# Mutations in an antibody Fv against a KH domain-containing protein

The target, a KH domain-containing protein: MRNFDNDTLRVITAFENITGTEVRDCICSETIYFLVSPGKIAMTIGKNGNNIKTAEKMLGKPIKVFEWAEDERELIRNLIIRAQKIELKDDKAIVTINQEDRGAIIGREGYNIKIIRELLVRNSNVKELKIVP

The starting Fv, with heavy (HC) and light (LC) chains each numbered sequentially: VH: EVQLVQSGAEVKKPGSSVKVSCKASGGSIRLSAISWVRQAPGQGLEWMGGIIPILGKINYAQKFQGRVTITADESTSTAYMELSSLRSEDTAVYYCARRGVLLRSPSDSWGQGTLVTVSS VL: NFMLTQPHSVSESPGKTVTISCTRSSGEINSGFVYWYQQRPGSAPTTVIYRGDKRASGVPDRFSGSIDSSSNSASLTISGLKTEDEADYYCQSNDNGLGPWVFGGGTKLTVL

Structure prediction before any mutation:
């Protein structure tokens, strides 16, 4: 099991208590990123988004939720849902996206992609992730 | 395995208070949800309240609001329940029950129970 | 703000199967996890089923839990009944991890 610091454990505990869904990984920043167990994304969000809205209110931060997968290609697809092409070679991933999606995927000053890359590296054998264009 | 050991039986007079302890061994109460549940003679189980120490959150059953205080001491792995203004209807066995708070590491246990007798 | 209703008692012969129902009065049965506890006379409760259908450690596989959304209920099924199964059984659920915990009234199982 991954070792989390005390602040992250508190966040995971609160989230699981609200949503009833198992968290596989969590990165707490200005936005909280959760990686939840397979098949649990709909339960995590809840009817009309009620679970996720409750969690955001209680935790005081925006939340992004992604589905864990053991297969590396599937995990990348889950982390970058709008990926057009995923090329895996050894420990490197190259993901092709539309130019129009680049802003959202990269995020302000690379904020989003930095955390997505960290989640991928922590949960797979992938060591590098490159976004094209 | 987390085991819960509760303090011994007590006999109390009406109007007094009782404080029951629940010590966890084999694990920490920090990642635990600890509930207090009582059972009057011949009756069912009645929830009194609970605490999740890592969240610093406590909740009480409406029936016991104002009379019950639940605390936890993480350094000794011990939870406490104090019930004040005792009356004869409070005669019961008091249980602590533990659930692990992380869904990927489930663990449930019950203390052995503490008989509290309130008599004149 | 809901109630859980169980039959007061059930009985069945050794080797047979019994099902104990737990019906939720308001809101959906799936709003919270359902737990089942066994309590033998003079003893503390022990958890036999957690999260609706999962057996606690050490519980024989002849114990099973299930959820029926259409009847808004949970069930505890015990197959291959043994005399040692004679006990009180409580269902319990809570919509929030901090409670309130709601218990059913309990079911006395007699094995004849």
């Amino acid at each position: 099991m991954r070792n989390f610091d005390n602040d992250t454990l508190r966040v995971i505990t609160a989230f699981e208590n609200i949503t009833g869904t198992e968290v596989r990984d969590c990165i707490c920043s200005e936005t909280i990123y959760f990686l939840v167990s397979p098949g649990k994304i709909a339960m995590t969000i809840g009817k009309n988004g009620n679970n996720i809205k409750t969690a955001e209110k209680m935790l005081g931060k925006p939340i992004k939720v992604f589905e864990w997968a053991e297969d590396e290609r599937e995990l990348i697809r889950n982390l970058i849902i709008r990926a057009q092409k995923i090329e895996l070679k050894d420990d490197k991933a190259i993901v092709t996206i539309n130019q129009e999606d680049r802003g959202a995927i990269i995020g302000r000053e690379g904020y989003n992609i930095k955390i997505i890359r960290e989640l991928l590296v922590r949960n797979s054998n992938v060591k590098e992730l490159k976004i094209v264009p | 395995e987390v085991q819960l050991v509760q303090s011994g039986a007590e006999v109390k007079k009406p109007g007094s208070s009782v404080k029951v302890s629940c010590k966890a061994s084999g694990g920490s109460i920090r990642l635990s949800a600890i509930s207090w549940v009582r059972q009057a003679p011949g009756q069912g189980l009645e929830w009194m309240g609970g605490i999740i120490p890592i969240l610093g959150k406590i909740n009480y059953a409406q029936k016991f609001q104002g009379r019950v205080t639940i605390t936890a001491d993480e350094s000794t792995s011990t939870a406490y329940m104090e019930l004040s203004s005792l009356r004869s209807e409070d005669t019961a066995v008091y249980y602590c029950a533990r659930r692990g708070v992380l869904l990927r590491s489930p663990s449930d246990s019950w203390g052995q129970g503490t008989l509290v007798t309130v008599s004149s | 703000n809901f109630m859980l209703t169980q039959p007061h008692s059930v009985s069945e012969s050794p080797g047979k199967t019994v099902t104990i129902s737990c019906t939720r009065s308001s809101g959906e049965i799936n709003s919270g996890f359902v737990y089942w506890y066994q309590q033998r006379p003079g003893s503390a409760p022990t958890t036999v089923i957690y999260r609706g259908d999962k057996r606690a450690s050490g519980v024989p596989d002849r114990f099973s839990g299930s959820i029926d959304s259409s009847s808004n209920s949970a069930s505890l099924t015990i197959s291959g009944l043994k005399t040692e199964d004679e006990a009180d059984y409580y269902c319990q659920s809570n919509d929030n991890g901090l409670g309130p915990w709601v218990f059913g009234g309990g079911t006395k199982l007699t094995v004849l």

All structures and binding effects described here were computed, and none was measured.

## Step 1: HC Ile54Val/Leu55Asn

HC Ile54Val/Leu55Asn scored far below the starting design, which remained the incumbent. Both CDR-H2 residues had rested on a target helix, HC Ile54 against Leu9, Arg10 and Thr13, and HC Leu55 against Thr13 and Ala14. With one shortened and the other made polar, the Fv could not be placed reliably. Lost hydrophobic packing was a likely cause, though neither mutation was tested alone.

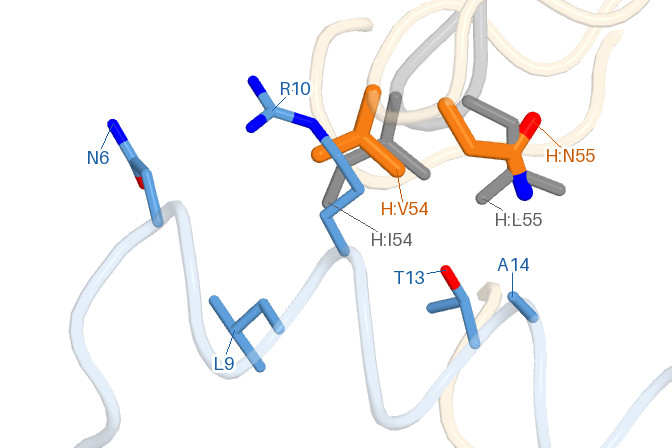
HC Ile54Val/Leu55Asn near target Leu9, Arg10, Thr13 and Ala14, with old side chains gray, new ones orange and target residues blue. In every panel, a dashed line is a polar contact in that particular model; the text goes by what most predictions agree on, which may be fewer bonds.

## Step 2: HC Gly56Asp

The prediction for HC Gly56Asp was about level with the incumbent, and the mutation was not kept. This CDR-H2 glycine had made no lasting contact. Aspartate only grazed target Arg10, forming no salt bridge despite the opposite charges. Elsewhere, HC Leu102 gained contact with target Met1, to no evident benefit.

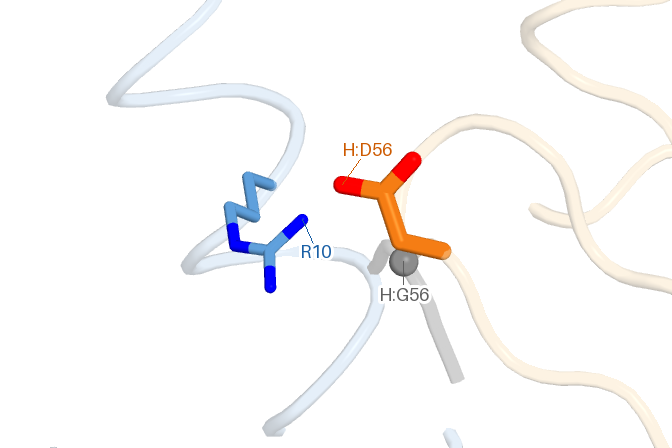
HC Gly56Asp beside target Arg10.

## Step 3: HC Ile54Val/LC Leu98Arg

With HC Ile54Val/LC Leu98Arg, the Fv was predicted to bind more weakly, so the incumbent stayed. HC Ile54 had covered target Leu9, Arg10 and Thr13, while LC Leu98 in CDR-L3 had brushed target Asn17. The variant had no dependable binding mode. Its overlap with step 1 cast suspicion on the smaller valine, but the new charge could also have contributed.

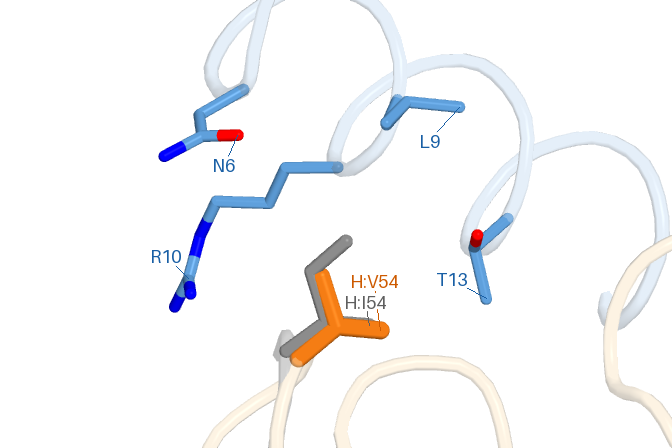
HC Ile54Val with target Asn6, Leu9, Arg10 and Thr13.

## Step 4: HC Lys57Leu

HC Lys57Leu came out ahead in the prediction and became the incumbent. The CDR-H2 lysine had only skimmed target Met58, and leucine held no stable contact, so local contacts did not explain the gain. The effect may have been indirect: LC Phe33 now lay against target Gly20, and LC Leu98 against target Asn17 and Met58.

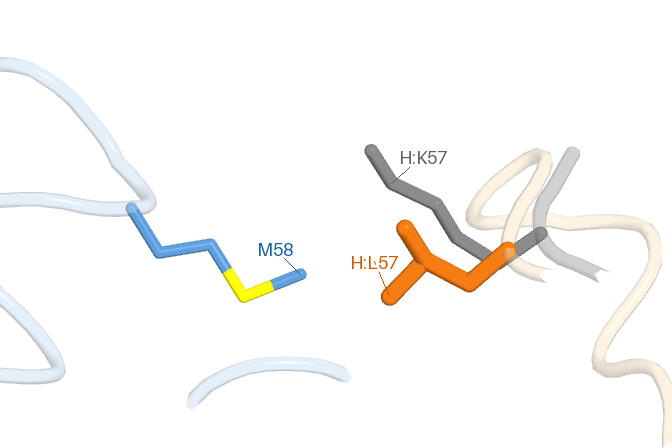
HC Lys57Leu and target Met58.

## Step 5: HC Leu57Ile/LC Asn96His

HC Leu57Ile/LC Asn96His scored about the same as the incumbent and was set aside. Isoleucine settled against target Met58, which leucine had not done. LC Asn96 in CDR-L3 had lightly touched target Asn17 and Ile18, whereas histidine leaned on Ile18 and hydrogen-bonded to its backbone. These added contacts brought no net predicted gain.

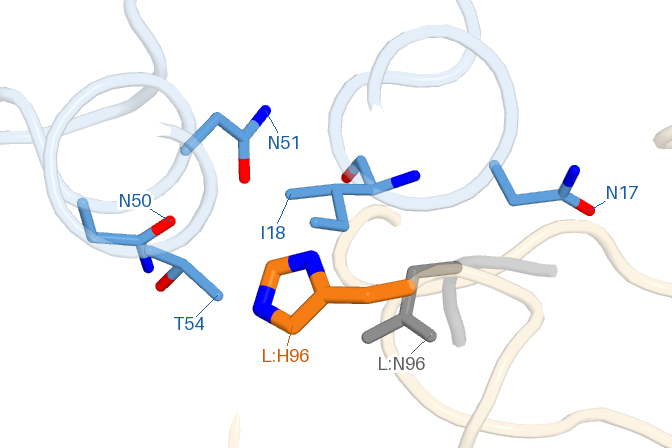
LC Asn96His with target Asn17, Ile18 and nearby residues.

## Step 6: HC Leu55Arg

HC Leu55Arg was predicted to bind far more weakly than the incumbent and was discarded. Leucine had lain across target Arg10, Thr13 and Ala14; with arginine, no convincing complex emerged. A long, positive side chain probably suited this patch poorly, being costly to bury and close to target Arg10. The asparagine in step 1 was also consistent with a need for a nonpolar residue here.

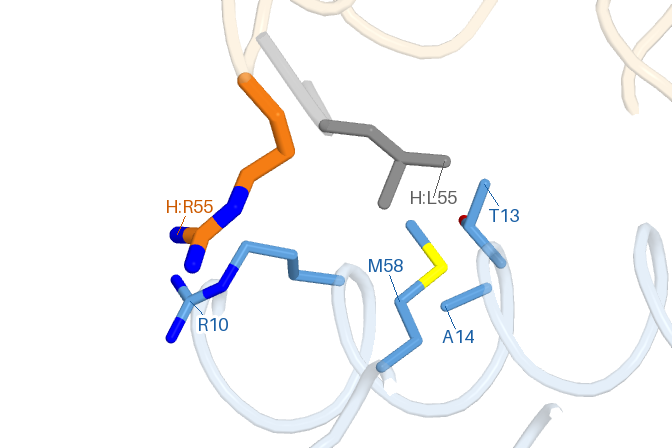
HC Leu55Arg laid onto the earlier design's pose, with target Arg10, Thr13, Ala14 and Met58.

## Step 7: HC Arg30Ser/LC Asn96Gly

The prediction put HC Arg30Ser/LC Asn96Gly behind the incumbent, and neither mutation was retained. HC Arg30 in CDR-H1 had hydrogen-bonded to target Asn6, but serine made no persistent contact. LC Gly96 kept the asparagine's faint touch on target Asn17 and lost the one on Ile18, while LC Leu98 came away from target Met58. Glycine may have loosened CDR-L3, although the two effects could not be separated.

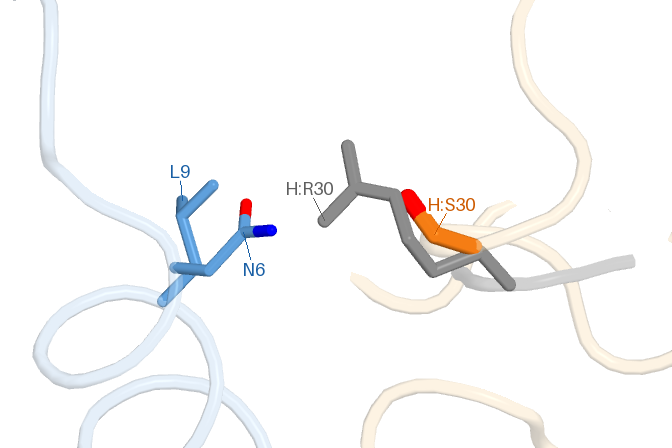
HC Arg30Ser near target Asn6 and Leu9.

## Step 8: HC Val101Asn

HC Val101Asn scored far below the incumbent and was dropped. This CDR-H3 valine had packed against target Thr13, the same residue covered by HC Ile54 and Leu55. The variant's position on the target was uncertain. Asparagine is close to valine in size, which suggested that valine's nonpolar, branched shape mattered.

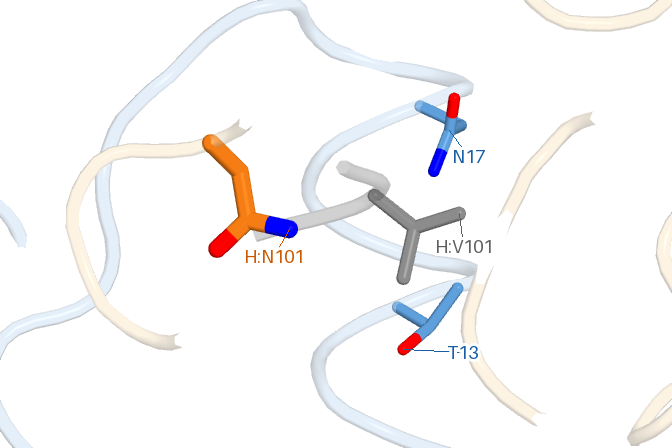
HC Val101Asn superimposed on the earlier design's pose, with target Thr13 and Asn17.

## Step 9: HC Arg104Asn

The incumbent also held against HC Arg104Asn, which fell far behind in the prediction. The CDR-H3 arginine had rested against target Glu22, and the variant gave no trustworthy arrangement. A short, neutral asparagine plausibly lacked the reach or positive charge that suited this acidic neighbor.

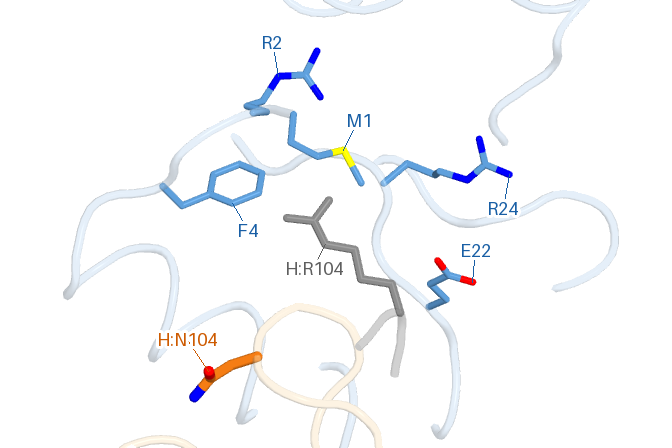
HC Arg104Asn overlaid on the earlier design's pose, with target Met1, Arg2, Phe4, Glu22 and Arg24.

## Step 10: HC Arg30Leu/Ala33Ser

HC Arg30Leu/Ala33Ser was predicted to bind more tightly, and both CDR-H1 mutations entered the incumbent. Leucine traded the arginine's hydrogen bond to target Asn6 for a glancing contact, and HC position 33 had no steady partner before or after. The contacts did not account for the gain or show which mutation supplied it. The hydrogen bond, also lost in step 7, was evidently dispensable in this combination.

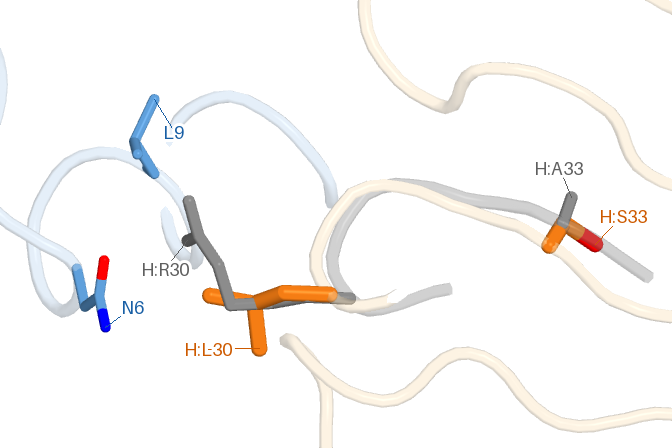
HC Arg30Leu/Ala33Ser with target Asn6 and Leu9.

## Step 11: HC Ser105Tyr

HC Ser105Tyr scored above the incumbent and was carried forward. Where the CDR-H3 serine had made no sustained contact, tyrosine lay against target Met1 and hydrogen-bonded to the backbone of target Arg2. Its long aromatic side chain probably helped by reaching the target's N-terminus.

HC Leu102 also gained packing against target Leu9 and Ile12. In exchange, HC Arg104 came near the like-charged target Arg24 and lost its hydrogen bond to the backbone of target Val23. The backbone of HC Val101 gave up a hydrogen bond to target Asn17, and LC Leu98 left target Met58.

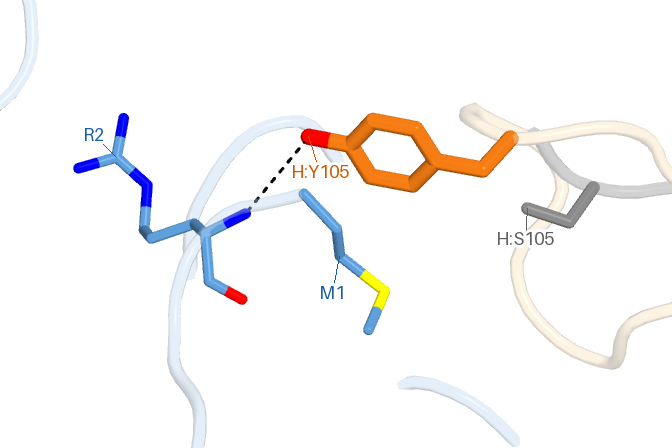
HC Ser105Tyr beside target Met1 and Arg2.

## Step 12: HC Leu31Ile/Tyr105Ser

Weaker binding was predicted for HC Leu31Ile/Tyr105Ser, leaving the incumbent in place. HC Leu31 in CDR-H1 had packed against target Leu9, which isoleucine scarcely reached. Restoring serine removed the contacts with target Met1 and Arg2. HC Leu102 also parted from target Leu9, HC Arg104 from target Arg24, and LC Arg51 from its salt bridge with target Glu22, while HC Val101 regained its backbone bond to target Asn17. Given step 11, losing tyrosine probably explained at least part of the decline.

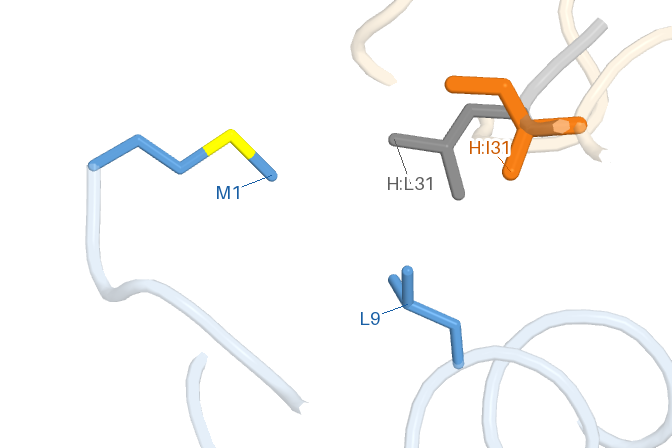
HC Leu31Ile near target Met1 and Leu9.

## Step 13: HC Val101Ala/Tyr105Phe

HC Val101Ala/Tyr105Phe came out far behind the incumbent in the prediction and was not adopted. Alanine lost the valine's packing on target Thr13, though its backbone bonded to target Asn17. Phenylalanine stayed against target Met1 but, lacking the hydroxyl, made no bond to target Arg2. HC Leu102 shifted from target Leu9 to Thr13, and the HC Arg104 and LC Arg51 contacts lost in step 12 disappeared again. Either trimmed side chain, or both, could have been responsible.

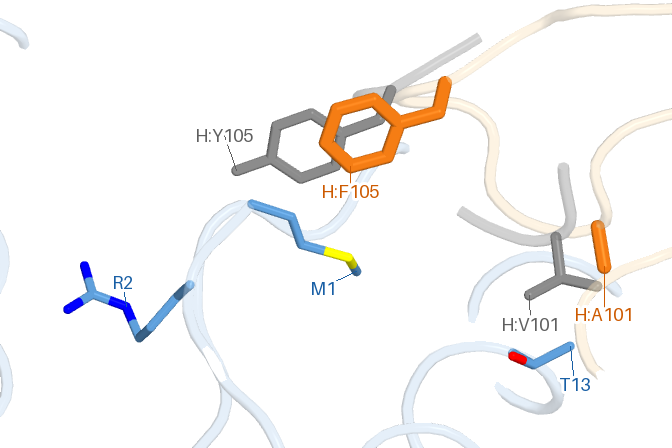
HC Val101Ala/Tyr105Phe with target Met1, Arg2 and Thr13.

## Step 14: HC Val101Tyr

With HC Val101Tyr, the Fv scored far below the incumbent, which was retained. Valine had fitted against target Thr13, whereas the tyrosine variant could not be positioned with confidence. The ring was probably too large. Together with the asparagine and alanine variants, this pointed to a snug site suited to a compact, branched, nonpolar side chain.

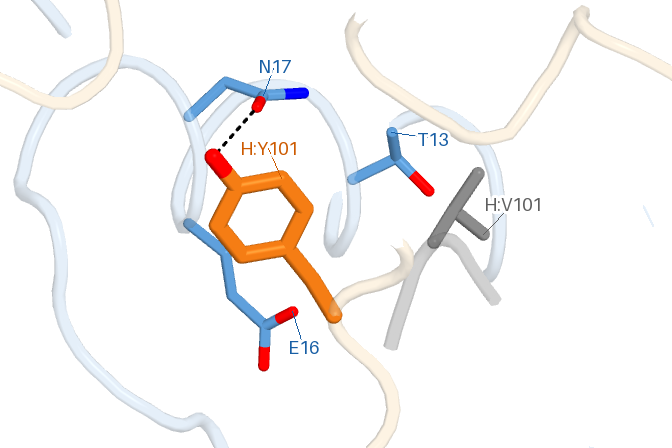
HC Val101Tyr placed on the earlier design's pose, with target Thr13, Glu16 and Asn17.

## Final design: HC Arg30Leu/Ala33Ser/Lys57Leu/Ser105Tyr

The best design was the incumbent from step 11, which combined steps 4, 10 and 11 and left the LC unchanged. It was predicted to bind far more tightly than the starting Fv, with moderate confidence in the modelled interface.

Its sequence: VH: EVQLVQSGAEVKKPGSSVKVSCKASGGSILLSSISWVRQAPGQGLEWMGGIIPILGLINYAQKFQGRVTITADESTSTAYMELSSLRSEDTAVYYCARRGVLLRYPSDSWGQGTLVTVSS VL: NFMLTQPHSVSESPGKTVTISCTRSSGEINSGFVYWYQQRPGSAPTTVIYRGDKRASGVPDRFSGSIDSSSNSASLTISGLKTEDEADYYCQSNDNGLGPWVFGGGTKLTVL

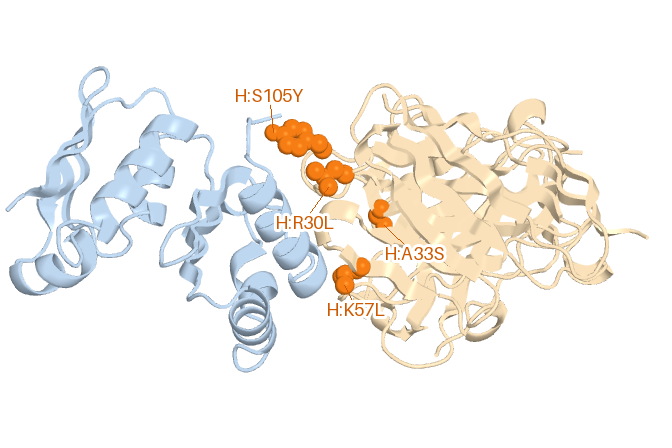
The whole final complex, with the target pale blue, the binder pale orange and side chains that differ from the start as orange spheres.

## What the predictions favored

The predictions favored nonpolar cover for the target helix: HC Leu31 on Leu9, HC Ile54 and Leu55 across Leu9, Arg10, Thr13 and Ala14, HC Val101 on Thr13, and HC Leu102 on Leu9 and Ile12. Farther along, HC Leu103 packed against target Glu16, Gly20 and Glu22, with a backbone hydrogen bond to Glu16. LC Phe33 covered target Gly20, while the backbone of LC Gly97 and the side chain of LC Leu98 held target Asn17.

Beyond the helix, the favored side chains were long and able to make polar contacts. HC Arg104 and LC Arg51 met target Glu22, and HC Tyr105 offered a ring and a hydroxyl to target Met1 and Arg2.

The clearest things to avoid, each predicted from a single mutation, were arginine at HC 55, a polar or bulky residue at HC 101, and a short, neutral asparagine at HC 104. Paired mutations also argued, less directly, against trimming HC Ile54, Val101 or Tyr105. Predicted gains came from positions with little or only peripheral contact, while the nonpolar cluster around target Thr13 was best left intact.